# Minibinder variants against a LysR family transcriptional regulator

The target is a LysR family transcriptional regulator from *Parasutterella* sp.; the sequence shown may be one domain of it.

Target sequence: MNLLSLSLLEAIVRTGSYSGAAKEKNFSVAKVSFHINNLQDELNLILFEKVGRQMRLTKDGEKVLEEARKILEATEKISSMKGGSPRLTGNLGIAVNETLLQYRLVNVINNFRQMAPDVTIKVELGTAYSIKDMVLRSEVDLAGSFNMGSYESPLTALPLCSEELDCLVRRG

Starting minibinder: PIILNQEEVDKYPPNYLFIYFKSDDKSPRKKAFRYLMNKEKAIEFGLIKEGEEFPMELDEEAKELLQ

Modelled complex:
Amino acid sequence: MNLLSLSLLEAIVRTGSYSGAAKEKNFSVAKVSFHINNLQDELNLILFEKVGRQMRLTKDGEKVLEEARKILEATEKISSMKGGSPRLTGNLGIAVNETLLQYRLVNVINNFRQMAPDVTIKVELGTAYSIKDMVLRSEVDLAGSFNMGSYESPLTALPLCSEELDCLVRRG
Amino acid sequence: PIILNQEEVDKYPPNYLFIYFKSDDKSPRKKAFRYLMNKEKAIEFGLIKEGEEFPMELDEEAKELLQ
Repeated sequence: MNLLSLSLLEAIVRTGSYSGAAKEKNFSVAKVSFHINNLQDELNLILFEKVGRQMRLTKDGEKVLEEARKILEATEKISSMKGGSPRLTGNLGIAVNETLLQYRLVNVINNFRQMAPDVTIKVELGTAYSIKDMVLRSEVDLAGSFNMGSYESPLTALPLCSEELDCLVRRG
Repeated sequence: PIILNQEEVDKYPPNYLFIYFKSDDKSPRKKAFRYLMNKEKAIEFGLIKEGEEFPMELDEEAKELLQ
């Protein structure tokens, strides 16, 4: 069992497909499938099952993924100890429910990139309805939005600032 | 504490922007970005001045990584 296979398992679930994980990792789909099959054989478990035309994570797959995420987080902690000062690494997904909010984040993103050059930042547009699910399913890590109405644990909110809708349209 | 439940969010004006995330996510890079995003926006909109204390709690690991 190796960290690459656990990382691919996590990426398949996060991106929703073997091909999505392959694109993210710069691998062929065949290489992703090879690593997942080897992991399943080593554990003597079935991690994905065919439901109709789609592959789904099994109950055993869910349990393995939960532990895999803990292992991957621990490796990030170890990597952050190198060379004295820790460095942030990994992916940061951000969803916003308005295109203008995406443009207003430019300064914050640029400042963060200077502080954490090894972090890959991806910004996606969501709707007020879909953005909750995007965070809950770990499709993104953070979401910027107005008050979305009801939400539940483990989702939580952090206040940012007030925004005038007319000002959003006119700012360039 | 600046982490809000739904009842507390509903007390804000309707044009207020929020950052939503999973409360069990303890990744330092995600905490660091949430802190920086709030601080940069607050300064940009004139809510605080650069250098003022920002009402967001960071763990020590995230604070070190932003230094």

Structures and binding changes alike are computed, judged by how a structure-prediction model rates the interface, and nothing here was measured in the lab.

## Loops, strand 1 and the helices of the binder

The first variant carries p.Pro14His, in a loop of the binder, and p.Leu65Val, in its helix 3. Predicted binding is essentially unchanged, and the parent stays. The parent has no reliable modelled pose, so there are no earlier contacts to compare. In the variant, His14 only grazes target Phe146 and Asn147, while Val65 rests against target Leu88. Contacts this small probably matter little to the whole.

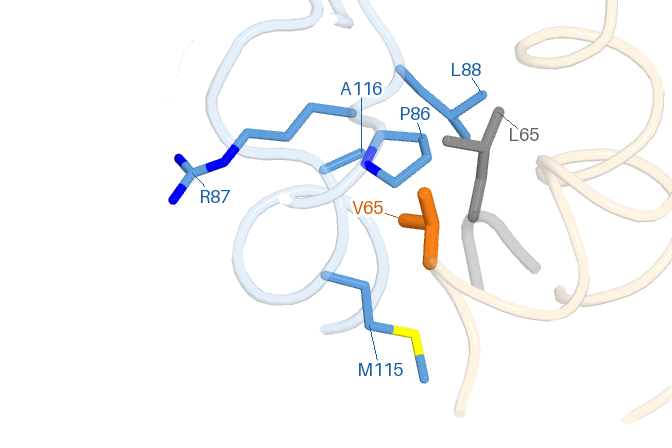
Close-up of p.Leu65Val, with the old side chain in gray, the new one in orange and target residues Pro86, Arg87, Leu88, Met115 and Ala116 in blue. In every panel, a dashed line is a polar contact in that particular model; the description keeps to bonds found in a majority of the models.

The next variant combines p.Phe18Ser, in strand 1, with p.Arg29Gly, in helix 2. It ranks worse than the parent in predicted binding and is dropped. Neither design is placed confidently, so the contacts cannot explain the result. The pair does remove a large aromatic ring and a charged side chain, and that loss of possible contact may contribute.

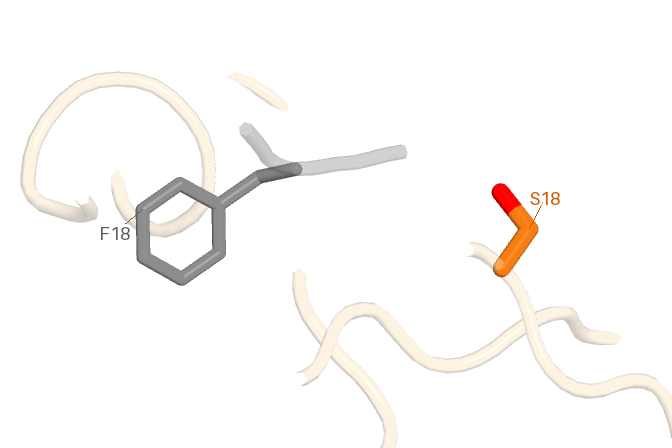
Close-up of p.Phe18Ser, with the old binder laid onto the new pose and no target residue close enough to be drawn.

p.Asp10Ser, in helix 1, and p.Leu17Ala, in strand 1, come together in the next variant. Predicted affinity is about the same, and the parent is kept. Here too, both poses are uncertain. The replacements take away a negative charge and shorten a greasy side chain, but the model gives no dependable contacts with which to judge either effect.

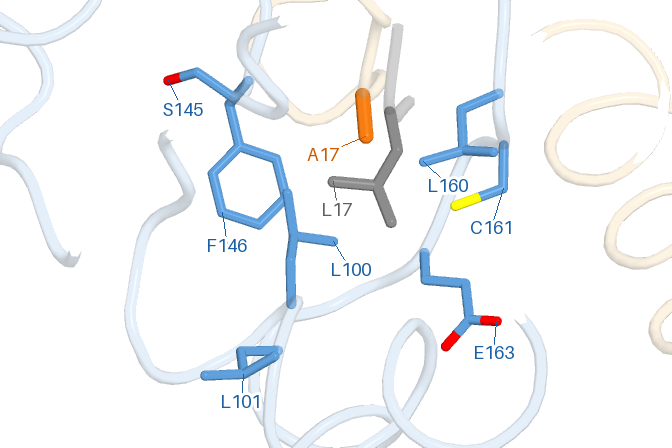
Close-up of p.Leu17Ala, with target residues Leu100, Leu101, Ser145, Phe146, Leu160, Cys161 and Glu163.

Next come p.Leu36Val, in helix 2, and p.Leu47Phe, in the loop that follows it. The variant is predicted to bind about as well as the parent, which remains in place. Both side chains stay hydrophobic, one smaller and one larger than before, which may be why little changes. Without a confident pose, this remains a guess.

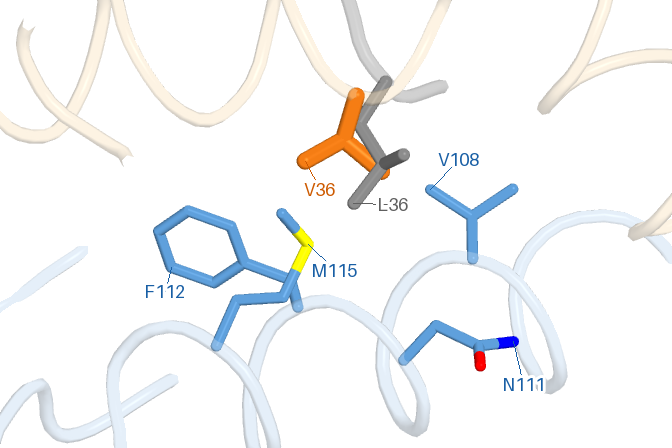
Close-up of p.Leu36Val, with target residues Val108, Asn111, Phe112 and Met115.

## Strand 1 and the loop after it

The next variant carries p.Tyr16Trp and p.Lys22Arg, both in strand 1. It is predicted to bind more tightly and becomes the new parent, so Trp16 and Arg22 are carried forward. The contacts can now be read. Trp16 lies against target Pro159, Leu160, Cys161 and Ser162. Arg22 packs against target Val135 and Leu136, and its side chain hydrogen-bonds to the backbone of Leu136. A broad aromatic surface and a side chain rich in hydrogen-bonding groups plausibly suit these spots, though the pair does not show which replacement matters more.

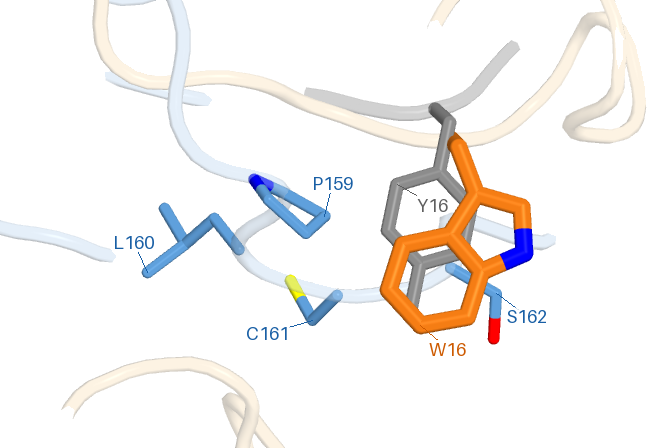
Close-up of p.Tyr16Trp, with the old binder laid onto the new pose and target residues Pro159, Leu160, Cys161 and Ser162.

p.Asp24Phe, in the loop after strand 1, is paired with p.Tyr35Ser, in helix 2. Predicted binding is reduced, and the parent stays. In the parent, Asp24 packs against target Pro154, whereas Tyr35 has no lasting contact with the target. The variant loses its reliable pose. Trading a small charged side chain for a bulky greasy one may disturb the loop, but the share due to Tyr35 is unknown.

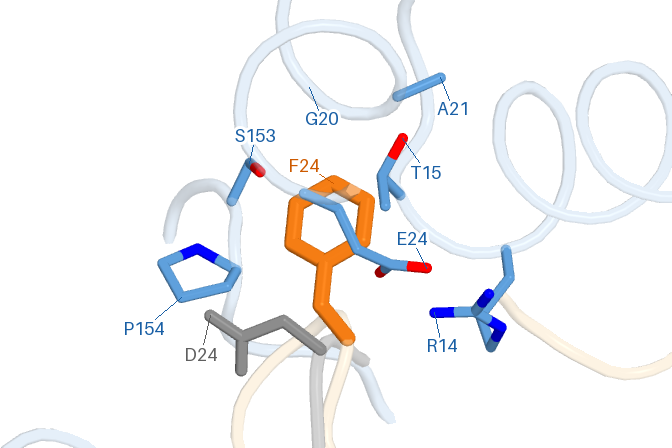
Close-up of p.Asp24Phe, with the variant laid onto the parent's pose and target residues Arg14, Thr15, Gly20, Ala21, Glu24, Ser153 and Pro154.

The next pair, p.Phe18Val and p.Arg22Phe, falls entirely within strand 1. Predicted affinity is far lower, and the parent is retained. Phe18 in the parent packs on target Asn147, Ala157 and Pro159, and its backbone pairs with that of target Ser145. Arg22 contacts Val135 and Leu136 as before. No dependable contacts remain in the variant. Valine offers less surface than phenylalanine, and phenylalanine cannot replace arginine's side-chain hydrogen bond; either loss, or both, could be responsible.

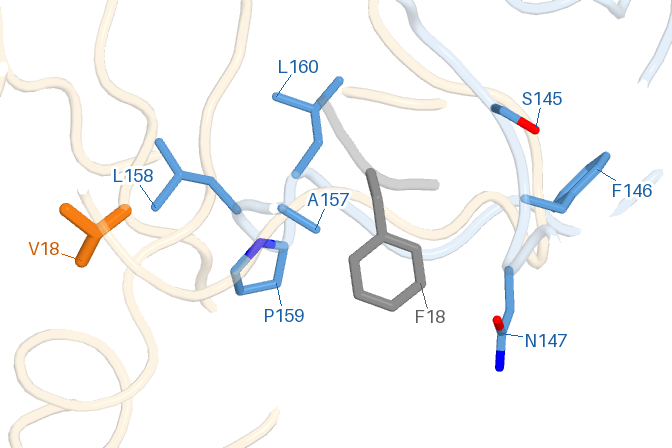
Close-up of p.Phe18Val, with the variant laid onto the parent's pose and target residues Ser145, Phe146, Asn147, Ala157, Leu158, Pro159 and Leu160.

p.Leu17Ile, in strand 1, appears with p.Leu66Phe, near the end of helix 3. The variant ranks level with the parent, which is kept. Leu17 packs on target Leu101, Phe146, Leu160, Cys161 and Glu163. Ile17 keeps all of these except Leu160, along with the backbone hydrogen bonds to Leu160 and Cys161. At position 66, leucine's contact with target Met115 disappears. Isoleucine is so similar to leucine in size and greasiness that an even result is unsurprising.

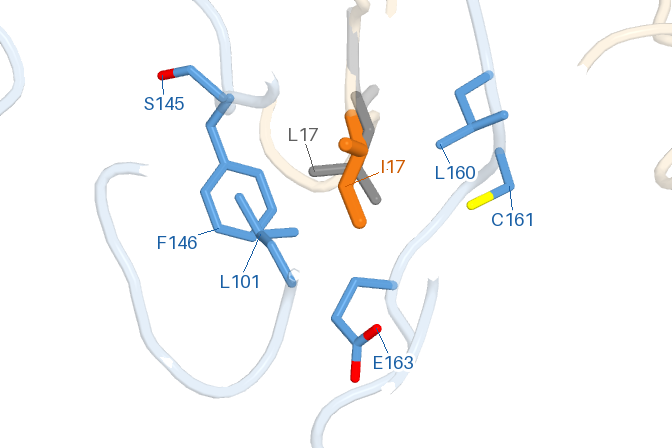
Close-up of p.Leu17Ile, with target residues Leu101, Ser145, Phe146, Leu160, Cys161 and Glu163.

## The N-terminal segment and the buried face of helix 2

The next variant brings p.Glu7Tyr, in helix 1, and p.Tyr12Gly, in the following loop. It is predicted to bind more weakly, and the parent stays. Glu7 has no steady contact with the target, but Tyr12 packs on target Pro159. Glycine has no side chain with which to cover that proline, a likely part of the loss. An effect of Tyr7 cannot be excluded.

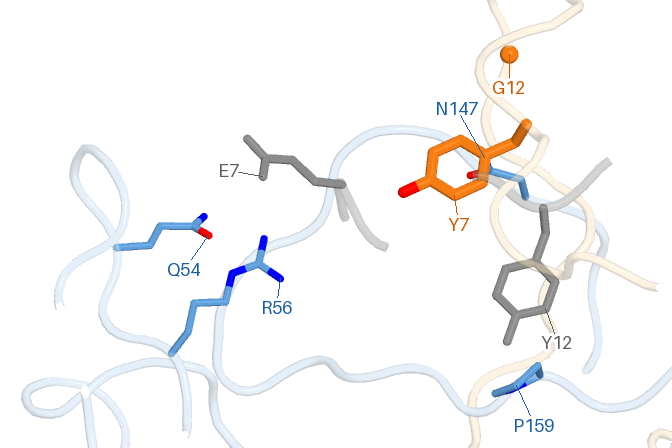
Close-up of p.Glu7Tyr and p.Tyr12Gly, with the variant laid onto the parent's pose and target residues Gln54, Arg56, Asn147 and Pro159.

p.Arg22Gly, in strand 1, is joined by p.Phe33Met, in helix 2. Predicted binding is reduced, so neither replacement is kept. Arg22 supplies the contacts with target Val135 and Leu136 already described. Phe33 sits in a greasy pocket formed by target Leu92, Ile94, Val108, Ile109, Phe112 and Leu142. The variant has no reliable pose. Glycine removes arginine's entire side chain, and methionine gives up an aromatic ring, so both may cost something.

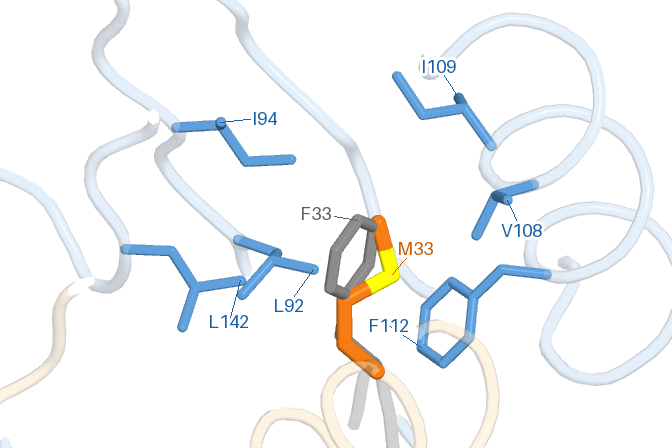
Close-up of p.Phe33Met, with target residues Leu92, Ile94, Val108, Ile109, Phe112 and Leu142.

Next are p.Ala32Gly, in helix 2, and p.Glu57Pro, in a loop. The variant ranks far worse in predicted binding, and the parent remains. Contacts do not account for a drop this large: Ala32 has only slight contact with target Leu88 and Phe112, and Glu57 has none that lasts. Glycine loosens a helix and proline stiffens a backbone, so a change in the binder's own fold is one possibility.

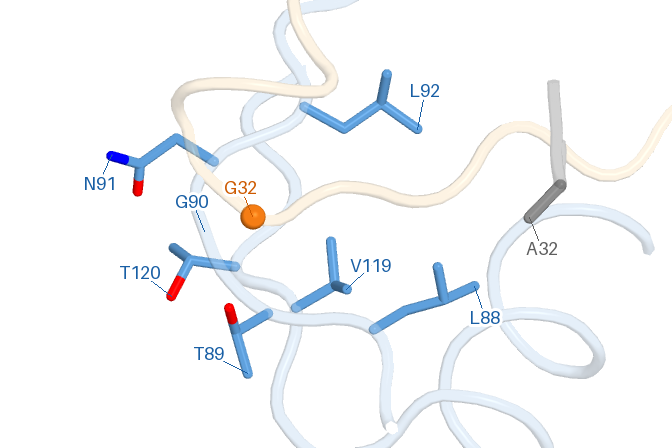
Close-up of p.Ala32Gly, with the variant laid onto the parent's pose and target residues Leu88, Thr89, Gly90, Asn91, Leu92, Val119 and Thr120.

p.Arg29Met, in helix 2, is combined with p.Leu47Tyr, in the loop beyond it. Predicted affinity is much the same, and the parent is kept. Arg29 packs on target Gly90, Asn91 and Val119, and its side chain hydrogen-bonds to the backbone of Asn91. Met29 gives up that bond but packs on target Leu88, Leu92, Phe112 and Val119. Leu47 leaves target Arg104 and Val108, and a few contacts elsewhere also fade. New greasy contact at position 29 may offset what is lost.

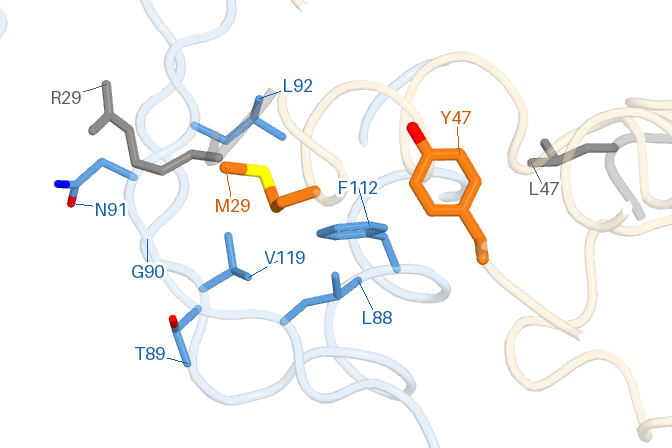
Close-up of p.Arg29Met and p.Leu47Tyr, with the old binder laid onto the new pose and target residues Leu88, Thr89, Gly90, Asn91, Leu92, Phe112 and Val119.

The next variant contains p.Ile2Val, near the start of the chain, and p.Asp10Tyr, in helix 1. Predicted binding is about equal, and the parent stays. Val2 packs on target Leu158, which Ile2 only brushes. Asp10 hydrogen-bonds to target Asn147; Tyr10 instead packs on target Gly149 and Ser150, with its side chain hydrogen-bonding to the backbone of Ser150. Nearby, the backbones of Val9, Tyr12 and Trp16 gain hydrogen bonds to Asn147, while Gln6 and Val9 lose packing. One set of polar contacts seems to stand in for another.

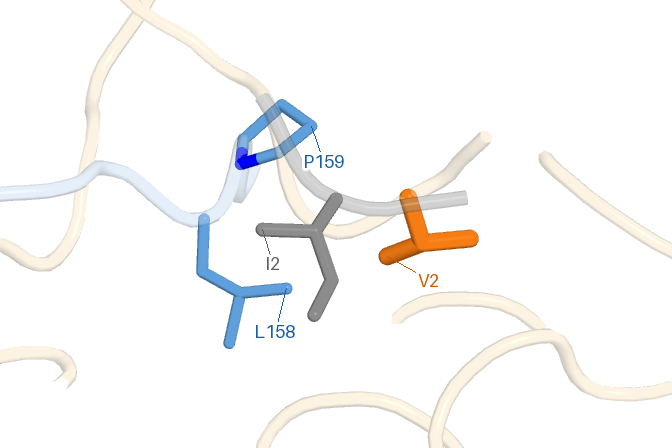
Close-up of p.Ile2Val, with the old binder laid onto the new pose and target residues Leu158 and Pro159.

## The target's strand edge, Asn147 loop and helix 2 pocket

p.Trp16Leu and p.Ile19Met both fall in strand 1. The variant is predicted to bind more weakly than the parent, which is retained. Trp16 covers target Pro159, Leu160, Cys161 and Ser162. Ile19 packs on target Leu142 and Leu160 while its backbone pairs with that of Leu158. None of this is modelled reliably in the variant. Leucine is much smaller than tryptophan and has no aromatic ring, which may explain part of the loss; the effect of Met19 is not separated.

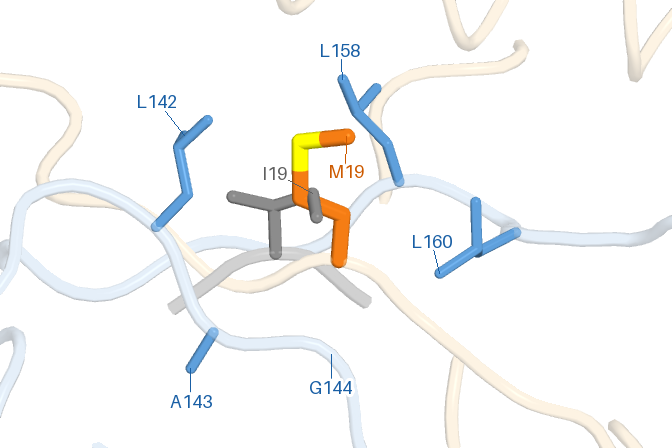
Close-up of p.Ile19Met, with target residues Leu142, Ala143, Gly144, Leu158 and Leu160.

Next, p.Gln6Leu, in helix 1, accompanies p.Tyr35Phe, in helix 2. The variant ranks worse in predicted binding, and the parent stays. Gln6 hydrogen-bonds to target Asn147 and to the backbone of target Tyr151, and packs on Gly149, Ser150 and Tyr151. Leucine's side chain cannot form hydrogen bonds, a plausible cost in this polar loop. Tyr35 again lacks a steady target contact, so its contribution stays unclear.

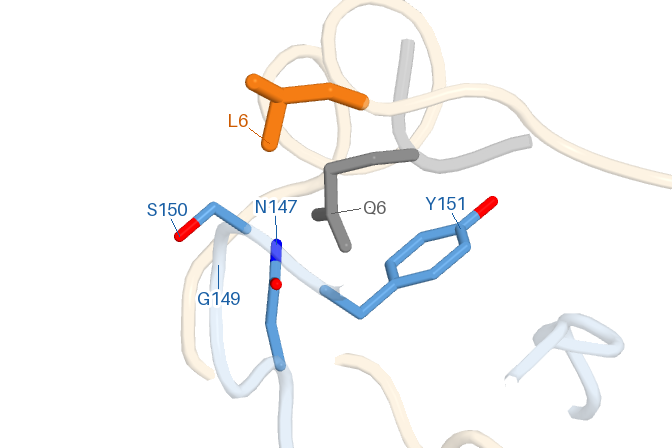
Close-up of p.Gln6Leu, with target residues Asn147, Gly149, Ser150 and Tyr151.

p.Val9Ser, in helix 1, is tried alongside p.Arg29Met, in helix 2. Predicted binding is unchanged to any useful degree, and the parent is kept. Val9 packs on target Asn147 and Tyr151. Ser9 still packs on Tyr151, adding a hydrogen bond to it and one from its own backbone to Asn147. Met29 again swaps the bond to Asn91 for packing on Leu88, Leu92, Phe112 and Val119. Elsewhere, Asp10 loses its bond to Asn147. Gains and losses appear to balance.

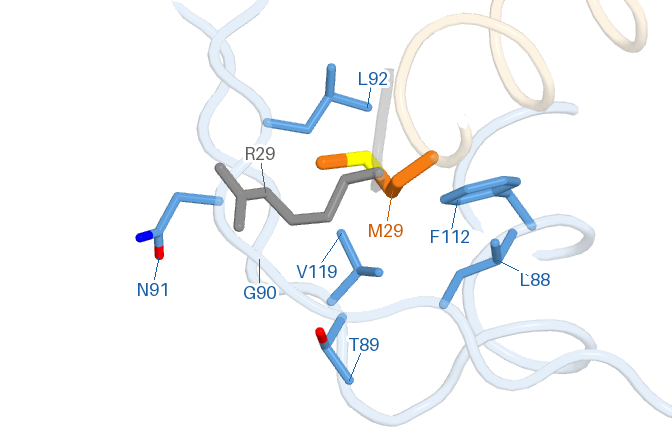
Close-up of p.Arg29Met, with target residues Leu88, Thr89, Gly90, Asn91, Leu92, Phe112 and Val119.

The next variant pairs p.Tyr12Ile, in the loop after helix 1, with p.Arg29Leu, in helix 2. Predicted affinity is lower, and the parent remains. Tyr12's packing on target Pro159 and Arg29's contacts with Gly90, Asn91 and Val119 are no longer modelled with confidence. Isoleucine is greasy but not aromatic, so it may cover the proline less well; Leu29 could also contribute.

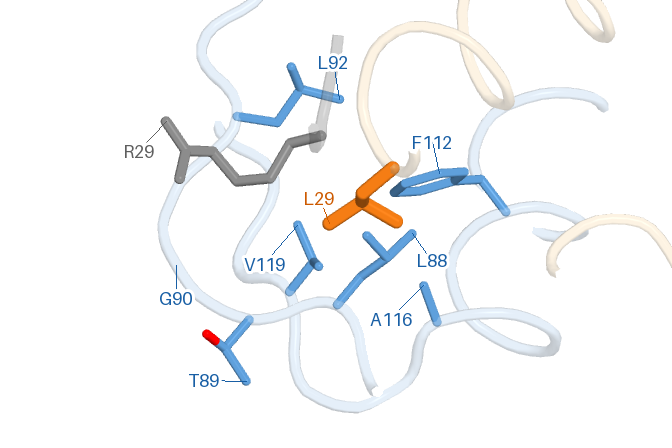
Close-up of p.Arg29Leu, with the variant laid onto the parent's pose and target residues Leu88, Thr89, Gly90, Leu92, Phe112, Ala116 and Val119.

p.Phe33Tyr and p.Lys41Ile both lie in helix 2. The variant is predicted to bind far more tightly and replaces the parent, so both are carried forward with Trp16 and Arg22. Tyr33 packs on target Leu88, Gly90, Leu92, Phe112, Val119 and Asp141, and its side chain hydrogen-bonds to Asp141 and to the backbone of Asn91. Lys41 only skims target Met115, whereas Ile41 packs on Leu105 and Leu158. The binder also shifts: Arg34 gains a salt bridge with Asp141, while Asn5, Val9 and Asn15 each lose a contact. Tyrosine's added hydroxyl and isoleucine's greasy side chain both plausibly fit their new surroundings, but the shift and the pairing prevent any division of credit.

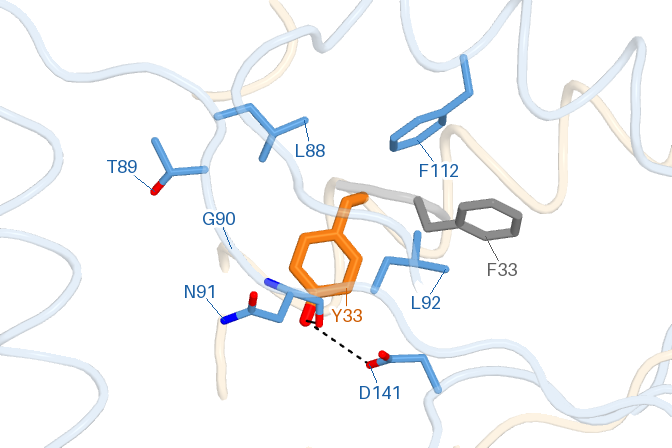
Close-up of p.Phe33Tyr, with target residues Leu88, Thr89, Gly90, Asn91, Leu92, Phe112 and Asp141.

## The final design

This last variant is the best of the series. It differs from the starting design by p.Tyr16Trp, p.Lys22Arg, p.Phe33Tyr and p.Lys41Ile, and is predicted to bind far more tightly, with a confidently modelled interface.

Final minibinder: PIILNQEEVDKYPPNWLFIYFRSDDKSPRKKAYRYLMNKEIAIEFGLIKEGEEFPMELDEEAKELLQ

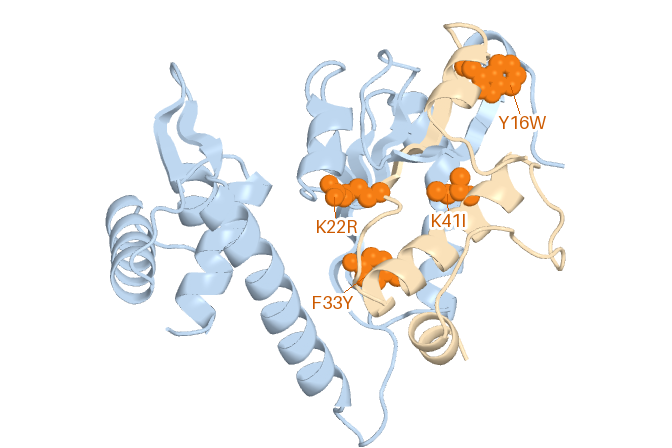
The whole final complex, with the target in pale blue, the binder in pale orange and the side chains that differ from the start as orange spheres.

## What this target wants from a binder

The predictions favor a binder strand that pairs with the target's backbone and presents large side chains. In the final model, Leu17, Phe18, Ile19, Tyr20 and Phe21 all form backbone hydrogen bonds to the target. Phe18 looks worth keeping, since serine and valine both appear in lower-ranked variants. Trp16 and Tyr12 suggest that aromatic rings suit the surface around target Pro159. At position 22, arginine looks better than glycine or phenylalanine, consistent with its reach to Leu136.

In helix 2, position 33 favors an aromatic residue, with tyrosine able to add polar contacts to Asn91 and Asp141. Position 41 seems to favor a greasy side chain near Leu105 and Leu158. Position 29 is more forgiving: methionine holds level twice, while glycine and leucine occur in weaker pairs. In the final model, Arg29 forms a salt bridge with target Glu73, so keeping its charge is reasonable.

Near the target's Asn147 loop, polar Gln6 looks preferable to leucine, while positions 9 and 10 accept several side chains. It seems wise to avoid phenylalanine at position 24, changes to Tyr35, and the combination of glycine at 32 with proline at 57, although contacts explain these results poorly. Every variant carries two replacements, so each of these lessons remains a computed tendency rather than the proven effect of a single residue.